The starting design, an antibody Fv, sat against the helices and adjoining loops of Cx9C motif-containing protein 4, mitochondrial, from Agaricomycetes incertae sedis. All structures and outcomes described here were computed, and none was measured in an experiment.

Target sequence: MSQGTPKPSEPPCQAEACALQACLNKNTYSPDKCDQHLRKLYKCCQSMYDSTDGKGESTACPMQSVVLRWLKTHGESP

Starting design: VH: EVQLVESGGGLVQPGGSLRLSCAASGFKFTYQSMHWVRQAPGKGLEWVGWIAPVIEKTNYADSVKGRFTISADTSKNTAYLQMNSLRAEDTAVYYCARGFLLTFSRNPTVTPGDYWGQGTLVTVSS VL: DIQMTQSPSSLSASVGDRVTITCRASQDISDSLAWYQQKPGKAPKLLIYSADKLQSGVPSRFSGSGSGTDFTLTISSLQPEDFATYYCQQYDSWPLTFGQGTKVEIK

A model of the two together, with the target as the first chain:
Amino acid sequence: MSQGTPKPSEPPCQAEACALQACLNKNTYSPDKCDQHLRKLYKCCQSMYDSTDGKGESTACPMQSVVLRWLKTHGESP
Amino acid sequence: EVQLVESGGGLVQPGGSLRLSCAASGFKFTYQSMHWVRQAPGKGLEWVGWIAPVIEKTNYADSVKGRFTISADTSKNTAYLQMNSLRAEDTAVYYCARGFLLTFSRNPTVTPGDYWGQGTLVTVSS
Amino acid sequence: DIQMTQSPSSLSASVGDRVTITCRASQDISDSLAWYQQKPGKAPKLLIYSADKLQSGVPSRFSGSGSGTDFTLTISSLQPEDFATYYCQQYDSWPLTFGQGTKVEIK
């Protein structure tokens, strides 16, 4: 049995959420400059929900319905 | 240009109900949230509550919890304040104010309001 | 709830004076502090956010400082159009709360 090194102390997608927050802090009233970071976060959140059959949770992610709705309206287009 | 227009104010008896609207133009609700703030005649500002439709979250001041409900219709770019069980101390000009999210998580952080409507007066009197 | 206390409640000053208004939070709010200007019959206007960041379109004579619990709004050279009531607001914790206001009158 190999000992993996899990990251149990960091919620899924925390790095992506921190990057978005840093961008939004710099662009507080111009958040459209941070769309790329939001897309990365929500793609990470969708991957977490997919791999857990919708049952996973992270404080870095909103509810799955929110992520799905956003990705549909902002698909794979930038 | 960003515009916020409140409507639905008027005279109502204690115990009554009233629904305010805040119609927004010049922006989409992607990153935005909406504050409701009131000001009793001759008094200071009091935050009432807030909604972020994009993450399906609301929050309320203790003075209105259980009586007021904030909702939004993103297809109409409009936020609503449903006020029930109204009391004399709810008499105020009610403003809506645009805000933004600084996080898109379950426990969001927010900005102050950068654009405000001109307000709508609610008078609760016998 | 975080209580916000402004000082003074009112002041009178002449055009050209340096005006300072303070705001104290009942607990540490980091830099999550905004300043608003409100003229009679009008909606509030955002002046300062994040304690010291000037909102777009606000004259540079307005500045903010502070962190933690003690915050200051400064008007470096008071102008006739600055006759208004000023409010601070914390947005660190729910519920968001305003100070009681400071009325600035011009002699």

With residues numbered sequentially along each chain, heavy-chain Phe104 of CDR-H3 lay among target Leu20, Leu24, Leu38 and Tyr42. Heavy-chain Tyr31 hydrogen-bonded to target Asp35, and heavy-chain Glu56 formed a salt bridge with target Arg69. Target Tyr29 rested between CDR-H3 and light-chain Leu46 and Tyr49. Each round mutated the best design so far, the parent sequence, and was judged against it.

Round 1 made heavy-chain Leu102Trp, where leucine had touched target Leu24. Predicted binding was weaker. The variant could not be placed reliably, so crowding by the larger indole ring was only a possible explanation.

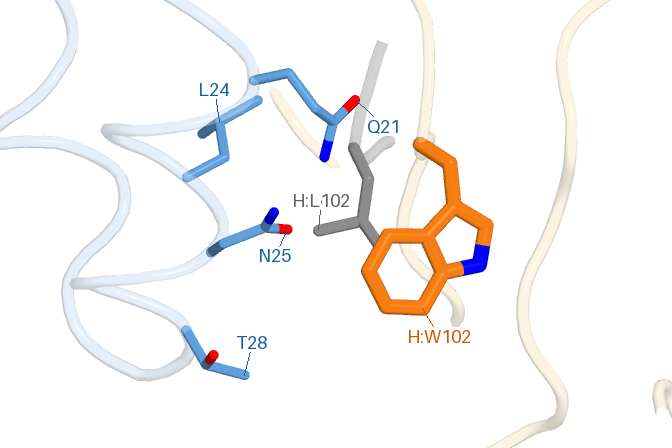
Heavy-chain Leu102Trp beside target Gln21, Leu24 and Thr28, with the old side chain gray, the new one orange and the target's residues blue. Dashes in these pictures mark polar contacts in a single prediction; the discussion ignores those that don't recur across predictions.

Round 2 combined heavy-chain Phe100Glu + Ser105Gly + Thr111Phe. On the target, phenylalanine had touched Tyr29 and Pro31, serine Ala60, and threonine Thr28 and Tyr29. Predicted affinity fell sharply, and no dependable structure emerged. A charge against nonpolar rings may have been costly, but the mutations' effects could not be separated.

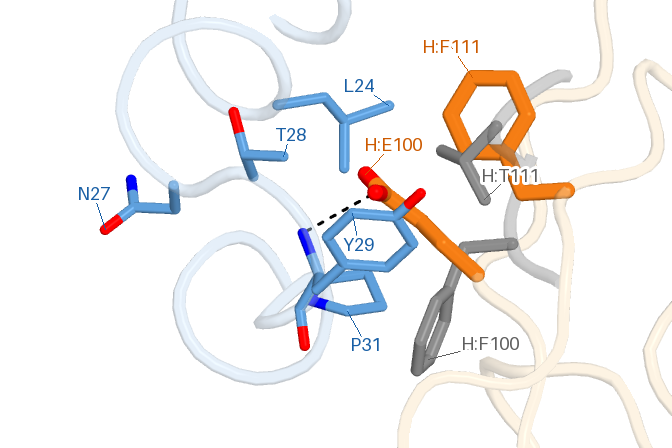
Heavy-chain Phe100Glu + Thr111Phe near target Thr28, Tyr29 and Pro31.

Round 3 tried heavy-chain Ser105Leu, at the contact with target Ala60. The predicted effect was negative. The new contacts were uncertain, though leucine may have needed more room than this target loop allowed.

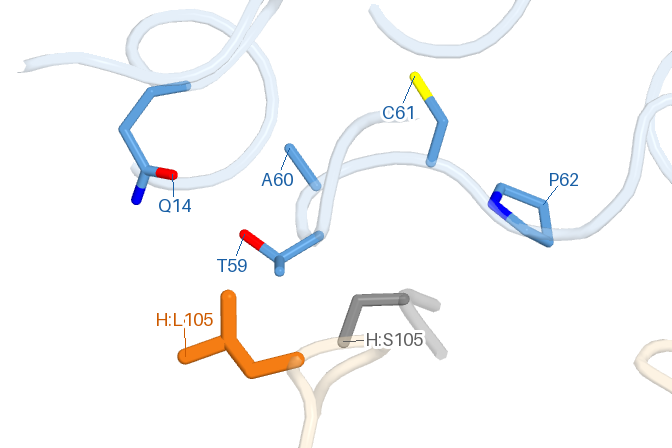
Heavy-chain Ser105Leu, overlaid on the parent's pose, near target Thr59, Ala60 and Pro62.

In round 4, heavy-chain Phe100Trp enlarged the ring lying against target Tyr29 and Pro31. Predicted affinity fell. Excess bulk was a plausible cause, although the binding geometry remained unresolved.

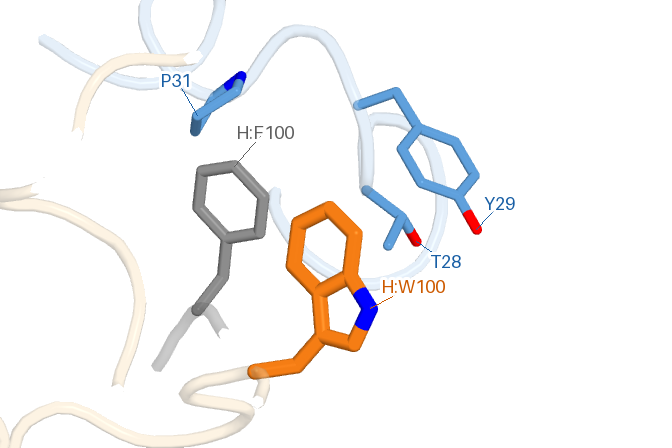
Heavy-chain Phe100Trp with target Thr28, Tyr29 and Pro31.

Round 5 introduced heavy-chain Thr111Lys, where threonine had met target Thr28 and Tyr29. Predicted binding weakened, and the starting design remained the parent sequence. No trustworthy pose showed why, but a long, charged side chain may have replaced a compact contact poorly.

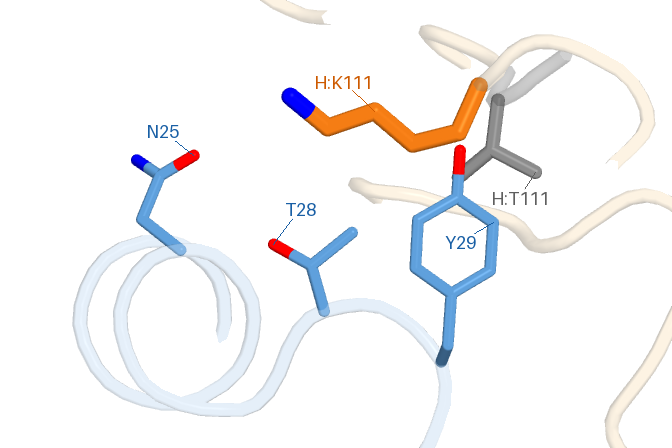
Heavy-chain Thr111Lys with target Asn25, Thr28 and Tyr29.

Round 6 joined heavy-chain Phe100Val + Arg106Gln + Thr109Lys. Phenylalanine had touched target Tyr29 and Pro31, arginine had hydrogen-bonded to target Tyr49, and threonine had no lasting contact. Predicted affinity rose, and this became the parent sequence. Valine kept the same partners with less bulk, while lysine stayed unengaged. Glutamine hydrogen-bonded to the backbone of target Cys61 and lay against Pro62 and Met63. A neutral amide may have suited that loop, but this round could not apportion the gain.

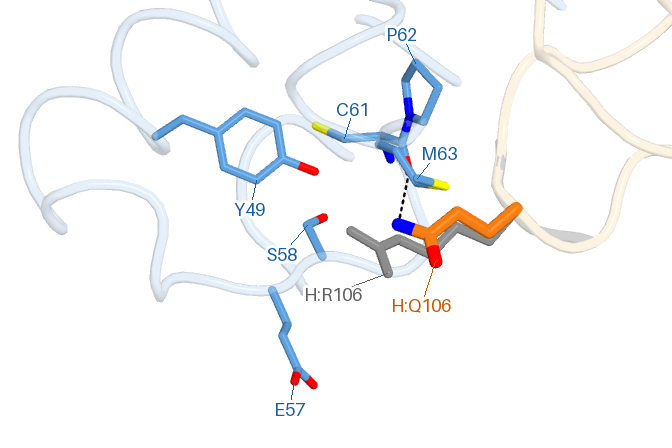
Heavy-chain Arg106Gln among target Tyr49, Cys61, Pro62 and Met63.

Round 7 made light-chain Gln55Lys, where glutamine had grazed target Tyr29. Predicted binding was essentially unchanged, and the mutation was not kept. Lysine settled against Tyr29, but heavy-chain Phe104 lost target Tyr42, perhaps cancelling any benefit.

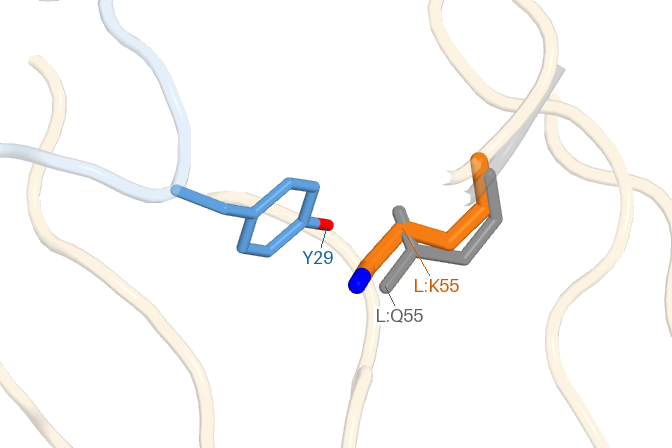
Light-chain Gln55Lys beside target Tyr29.

Round 8 tested heavy-chain Leu102His at the contact with target Leu24. The predicted effect was negative. Histidine reached target Leu24 and Thr28, but heavy-chain Ile55 and Glu56 left target Val66, and the salt bridge to Arg69 broke. Together with the tryptophan result, this suggested that an aliphatic side chain fitted here better than a ring.

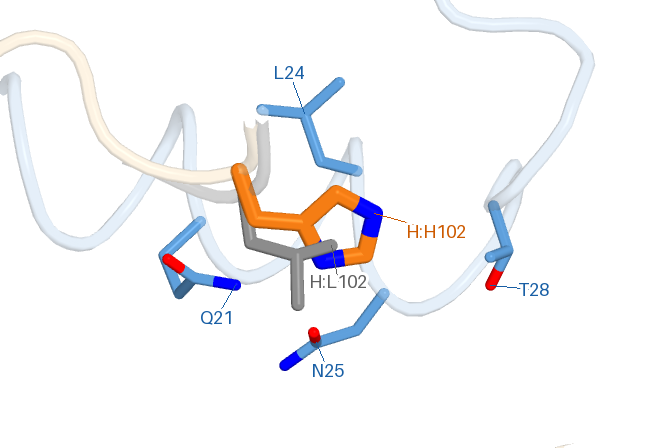
Heavy-chain Leu102His with target Gln21, Leu24 and Thr28.

Round 9 brought heavy-chain Val54Thr, at a residue whose backbone hydrogen-bonded to target Arg69. Predicted binding was stronger, and the mutation was carried forward. That bond persisted, while the one from heavy-chain Gln106 to target Cys61 disappeared. The contacts did not explain the gain, though a hydroxyl may have suited the polar surroundings.

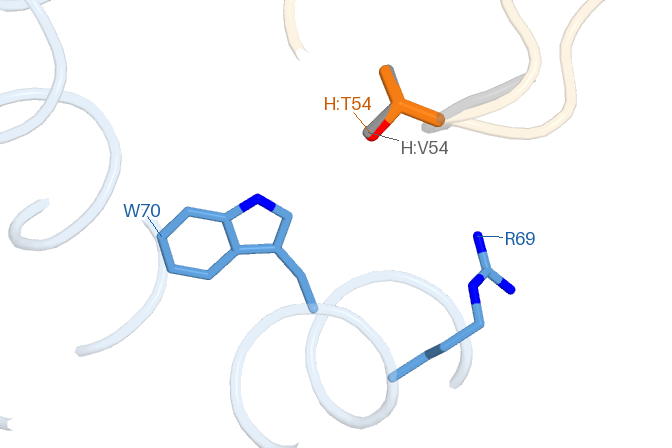
Heavy-chain Val54Thr beside target Arg69 and Trp70.

Round 10 made heavy-chain Ser105Val, where serine now skimmed the target loop from Thr59 to Pro62. Predicted affinity fell steeply. Valine pressed against target Thr59 and Ala60, but heavy-chain Phe104 lost target Tyr42 and heavy-chain Gln106 lost target Met63. The branched side chain probably displaced its neighbors.

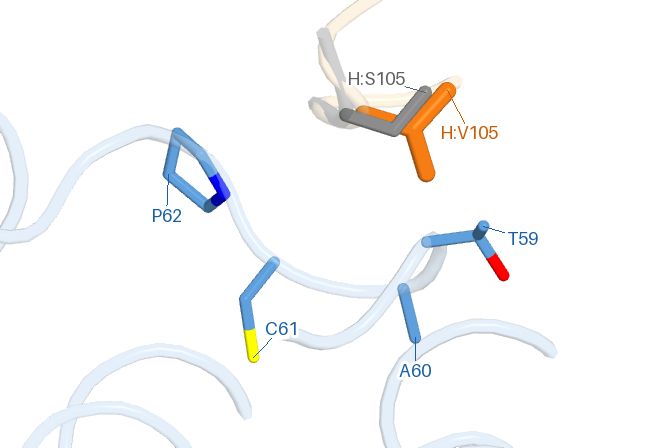
Heavy-chain Ser105Val along target Thr59 to Pro62.

In round 11, heavy-chain Pro112Gly replaced a residue whose backbone hydrogen-bonded to target Tyr29. The predicted effect was positive, and glycine entered the parent sequence. It made no persistent target contact. Heavy-chain Thr111 also left Tyr29, and heavy-chain Tyr31 lost a hydrogen bond to the backbone of target Cys34. These losses could not account for the gain; removing proline's constraint may have let CDR-H3 relax.

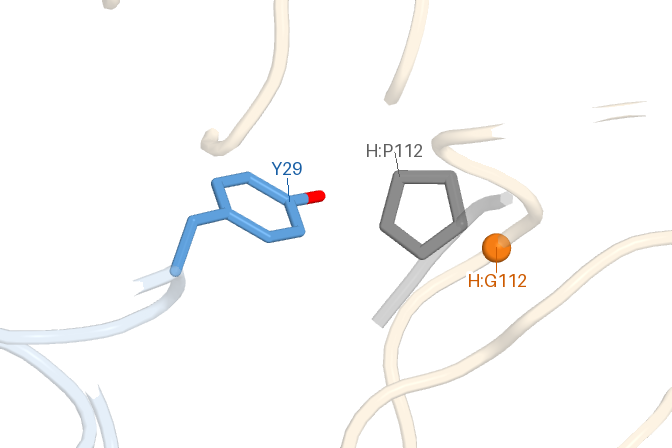
Heavy-chain Pro112Gly beside target Tyr29.

Round 12 tried heavy-chain Val100Phe, returning the original residue to the contact with target Tyr29 and Pro31. Predicted binding was much weaker. Phenylalanine touched the same partners and heavy-chain Gln106 regained its bond to target Cys61, but light-chain Tyr49 lost target Thr28. This reversal isolated a preference for valine in this background, plausibly because its smaller size let the target loop approach the light chain.

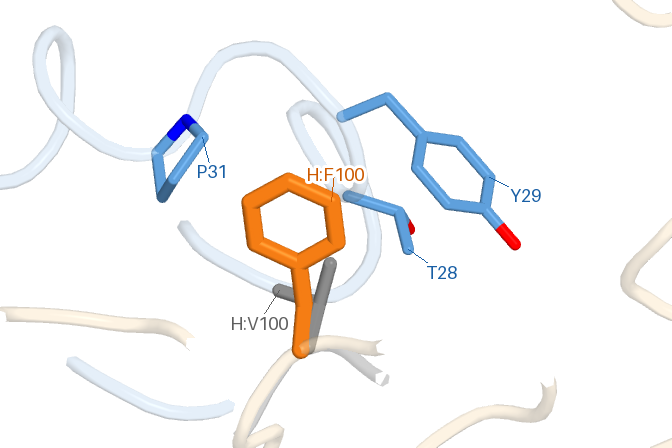
Heavy-chain Val100Phe with target Thr28, Tyr29 and Pro31.

Round 13 combined heavy-chain Tyr31Phe + Leu101Asp + Ser105Arg. Tyrosine had touched target Leu24, Pro31 and Leu38 and hydrogen-bonded to Asp35, while leucine had brushed target Leu24 and serine the Thr59 to Pro62 loop. The predicted effect was strongly negative. Phenylalanine spread its contacts but lacked the hydroxyl for bonding to Asp35, and both charged residues only grazed the target. Heavy-chain Leu102, Phe104 and Gln106 lost target Leu24, Tyr42 and Pro62, respectively. Lost hydrogen bonds and a disturbed CDR-H3 could both have contributed.

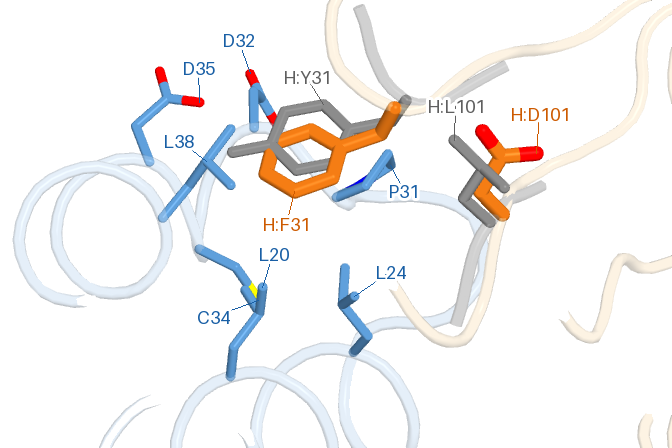
Heavy-chain Tyr31Phe + Leu101Asp near target Leu24, Pro31, Asp35 and Leu38.

Round 14 made heavy-chain Leu101Ile, at the glancing contact with target Leu24. Predicted affinity held about level, and the parent sequence stood. Isoleucine, similar in size and chemistry, made equally light contact, although heavy-chain Val100 lost target Pro31.

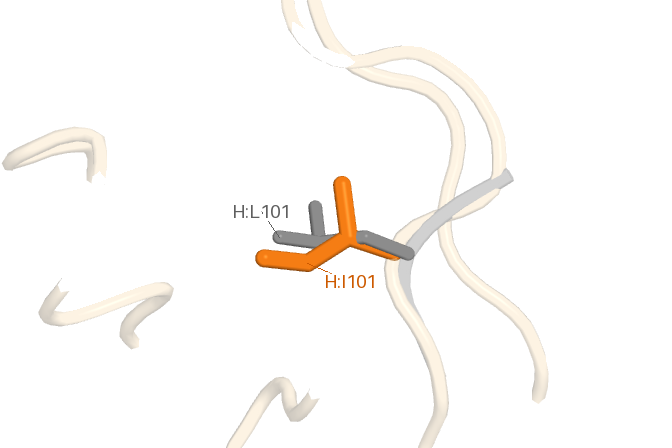
Heavy-chain Leu101Ile, with no target residue near enough to be drawn.

Round 15 placed heavy-chain Ser105Trp where serine had skimmed target Thr59 to Pro62. Predicted binding weakened greatly. Tryptophan touched target Gln14, Ala17, Cys18, Thr59 and Ala60 and hydrogen-bonded to Gln21. However, heavy-chain Leu102 lost target Leu24, and heavy-chain Gln106 shifted from target Pro62 to Ser58 and Thr59. The added contacts apparently came at the cost of the loop's fit.

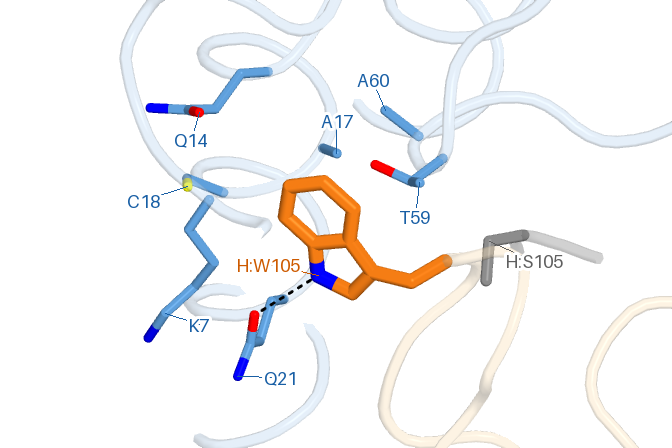
Heavy-chain Ser105Trp among target Gln14, Ala17, Cys18, Gln21, Thr59 and Ala60.

Round 16 tested heavy-chain Leu101Tyr, where leucine had just reached target Leu24. Predicted affinity fell markedly. Tyrosine also only grazed Leu24, and heavy-chain Leu102 lost its hold there, although heavy-chain Gln106 and Thr111 regained target Cys61 and Tyr29. The ring may have reshaped CDR-H3 in a way that isoleucine had not.

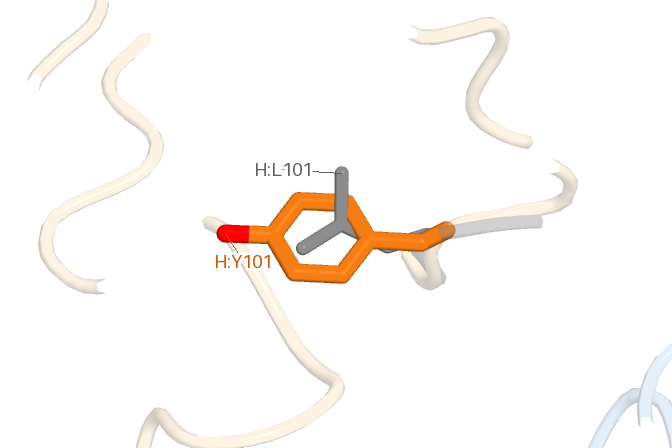
Heavy-chain Leu101Tyr, with no target residue within drawing distance.

Round 17 introduced heavy-chain Asp114Met, where aspartate had rested against target Tyr29. Predicted binding was far weaker. Methionine found no stable target partner. Heavy-chain Gly113 gained a backbone hydrogen bond to Tyr29, but light-chain Leu46 and Tyr49 lost target Tyr29 and Thr28, respectively, and heavy-chain Val100 lost target Pro31. The short, acidic side chain had probably helped organize this junction between the chains.

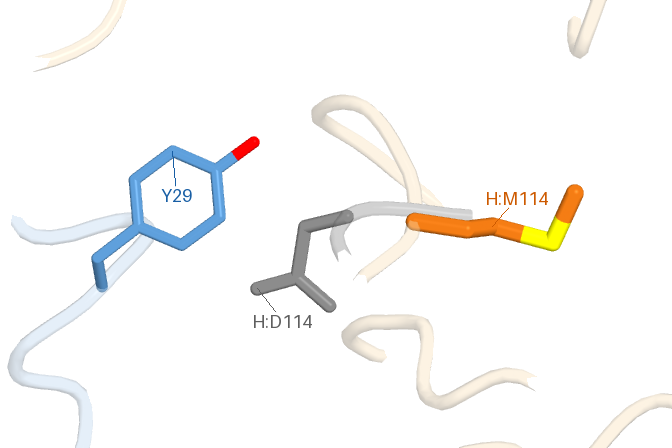
Heavy-chain Asp114Met beside target Tyr29.

The best design was the parent sequence from round 11, carrying heavy-chain Val54Thr + Phe100Val + Arg106Gln + Thr109Lys + Pro112Gly. Its predicted binding was far stronger than the starting design's, and its interface was modelled with confidence.

Final design: VH: EVQLVESGGGLVQPGGSLRLSCAASGFKFTYQSMHWVRQAPGKGLEWVGWIAPTIEKTNYADSVKGRFTISADTSKNTAYLQMNSLRAEDTAVYYCARGVLLTFSQNPKVTGGDYWGQGTLVTVSS VL: DIQMTQSPSSLSASVGDRVTITCRASQDISDSLAWYQQKPGKAPKLLIYSADKLQSGVPSRFSGSGSGTDFTLTISSLQPEDFATYYCQQYDSWPLTFGQGTKVEIK

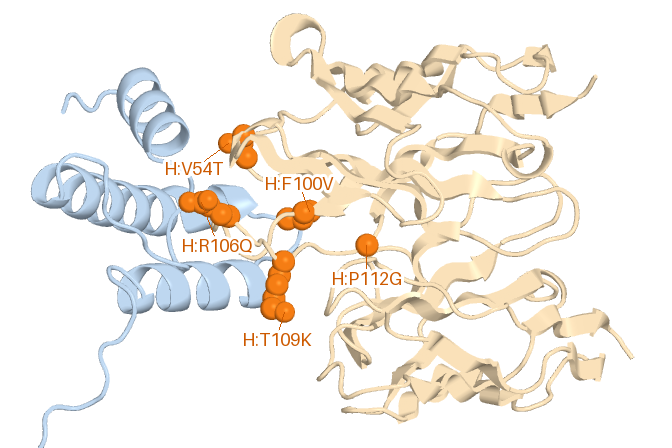
The whole final complex, with the target pale blue, the binder pale orange and side chains that differ from the start as orange spheres.

The predictions favored nonpolar cover for the target's helical patch around Leu24 and Leu38, supplied by heavy-chain Leu102, Phe104 and Tyr31, whose hydroxyl also bonded to target Asp35. Around target Tyr29, they favored compact heavy-chain Val100 and short, acidic Asp114, alongside light-chain Leu46 and Tyr49. Heavy-chain Ile55 and Glu56 covered target Val66, with the glutamate pairing with Arg69, and heavy-chain Gln106 lay on target Pro62 and Met63, though none of these was tested alone. Heavy-chain Thr54 and Gly112 each raised predicted affinity without adding contacts.

The changes to avoid, by the same predictions, were rings at heavy-chain positions 100, 101 and 102, side chains larger than serine at 105, and methionine at 114. Extra contact at a mutated position brought no predicted benefit when the nonpolar contacts elsewhere were loosened.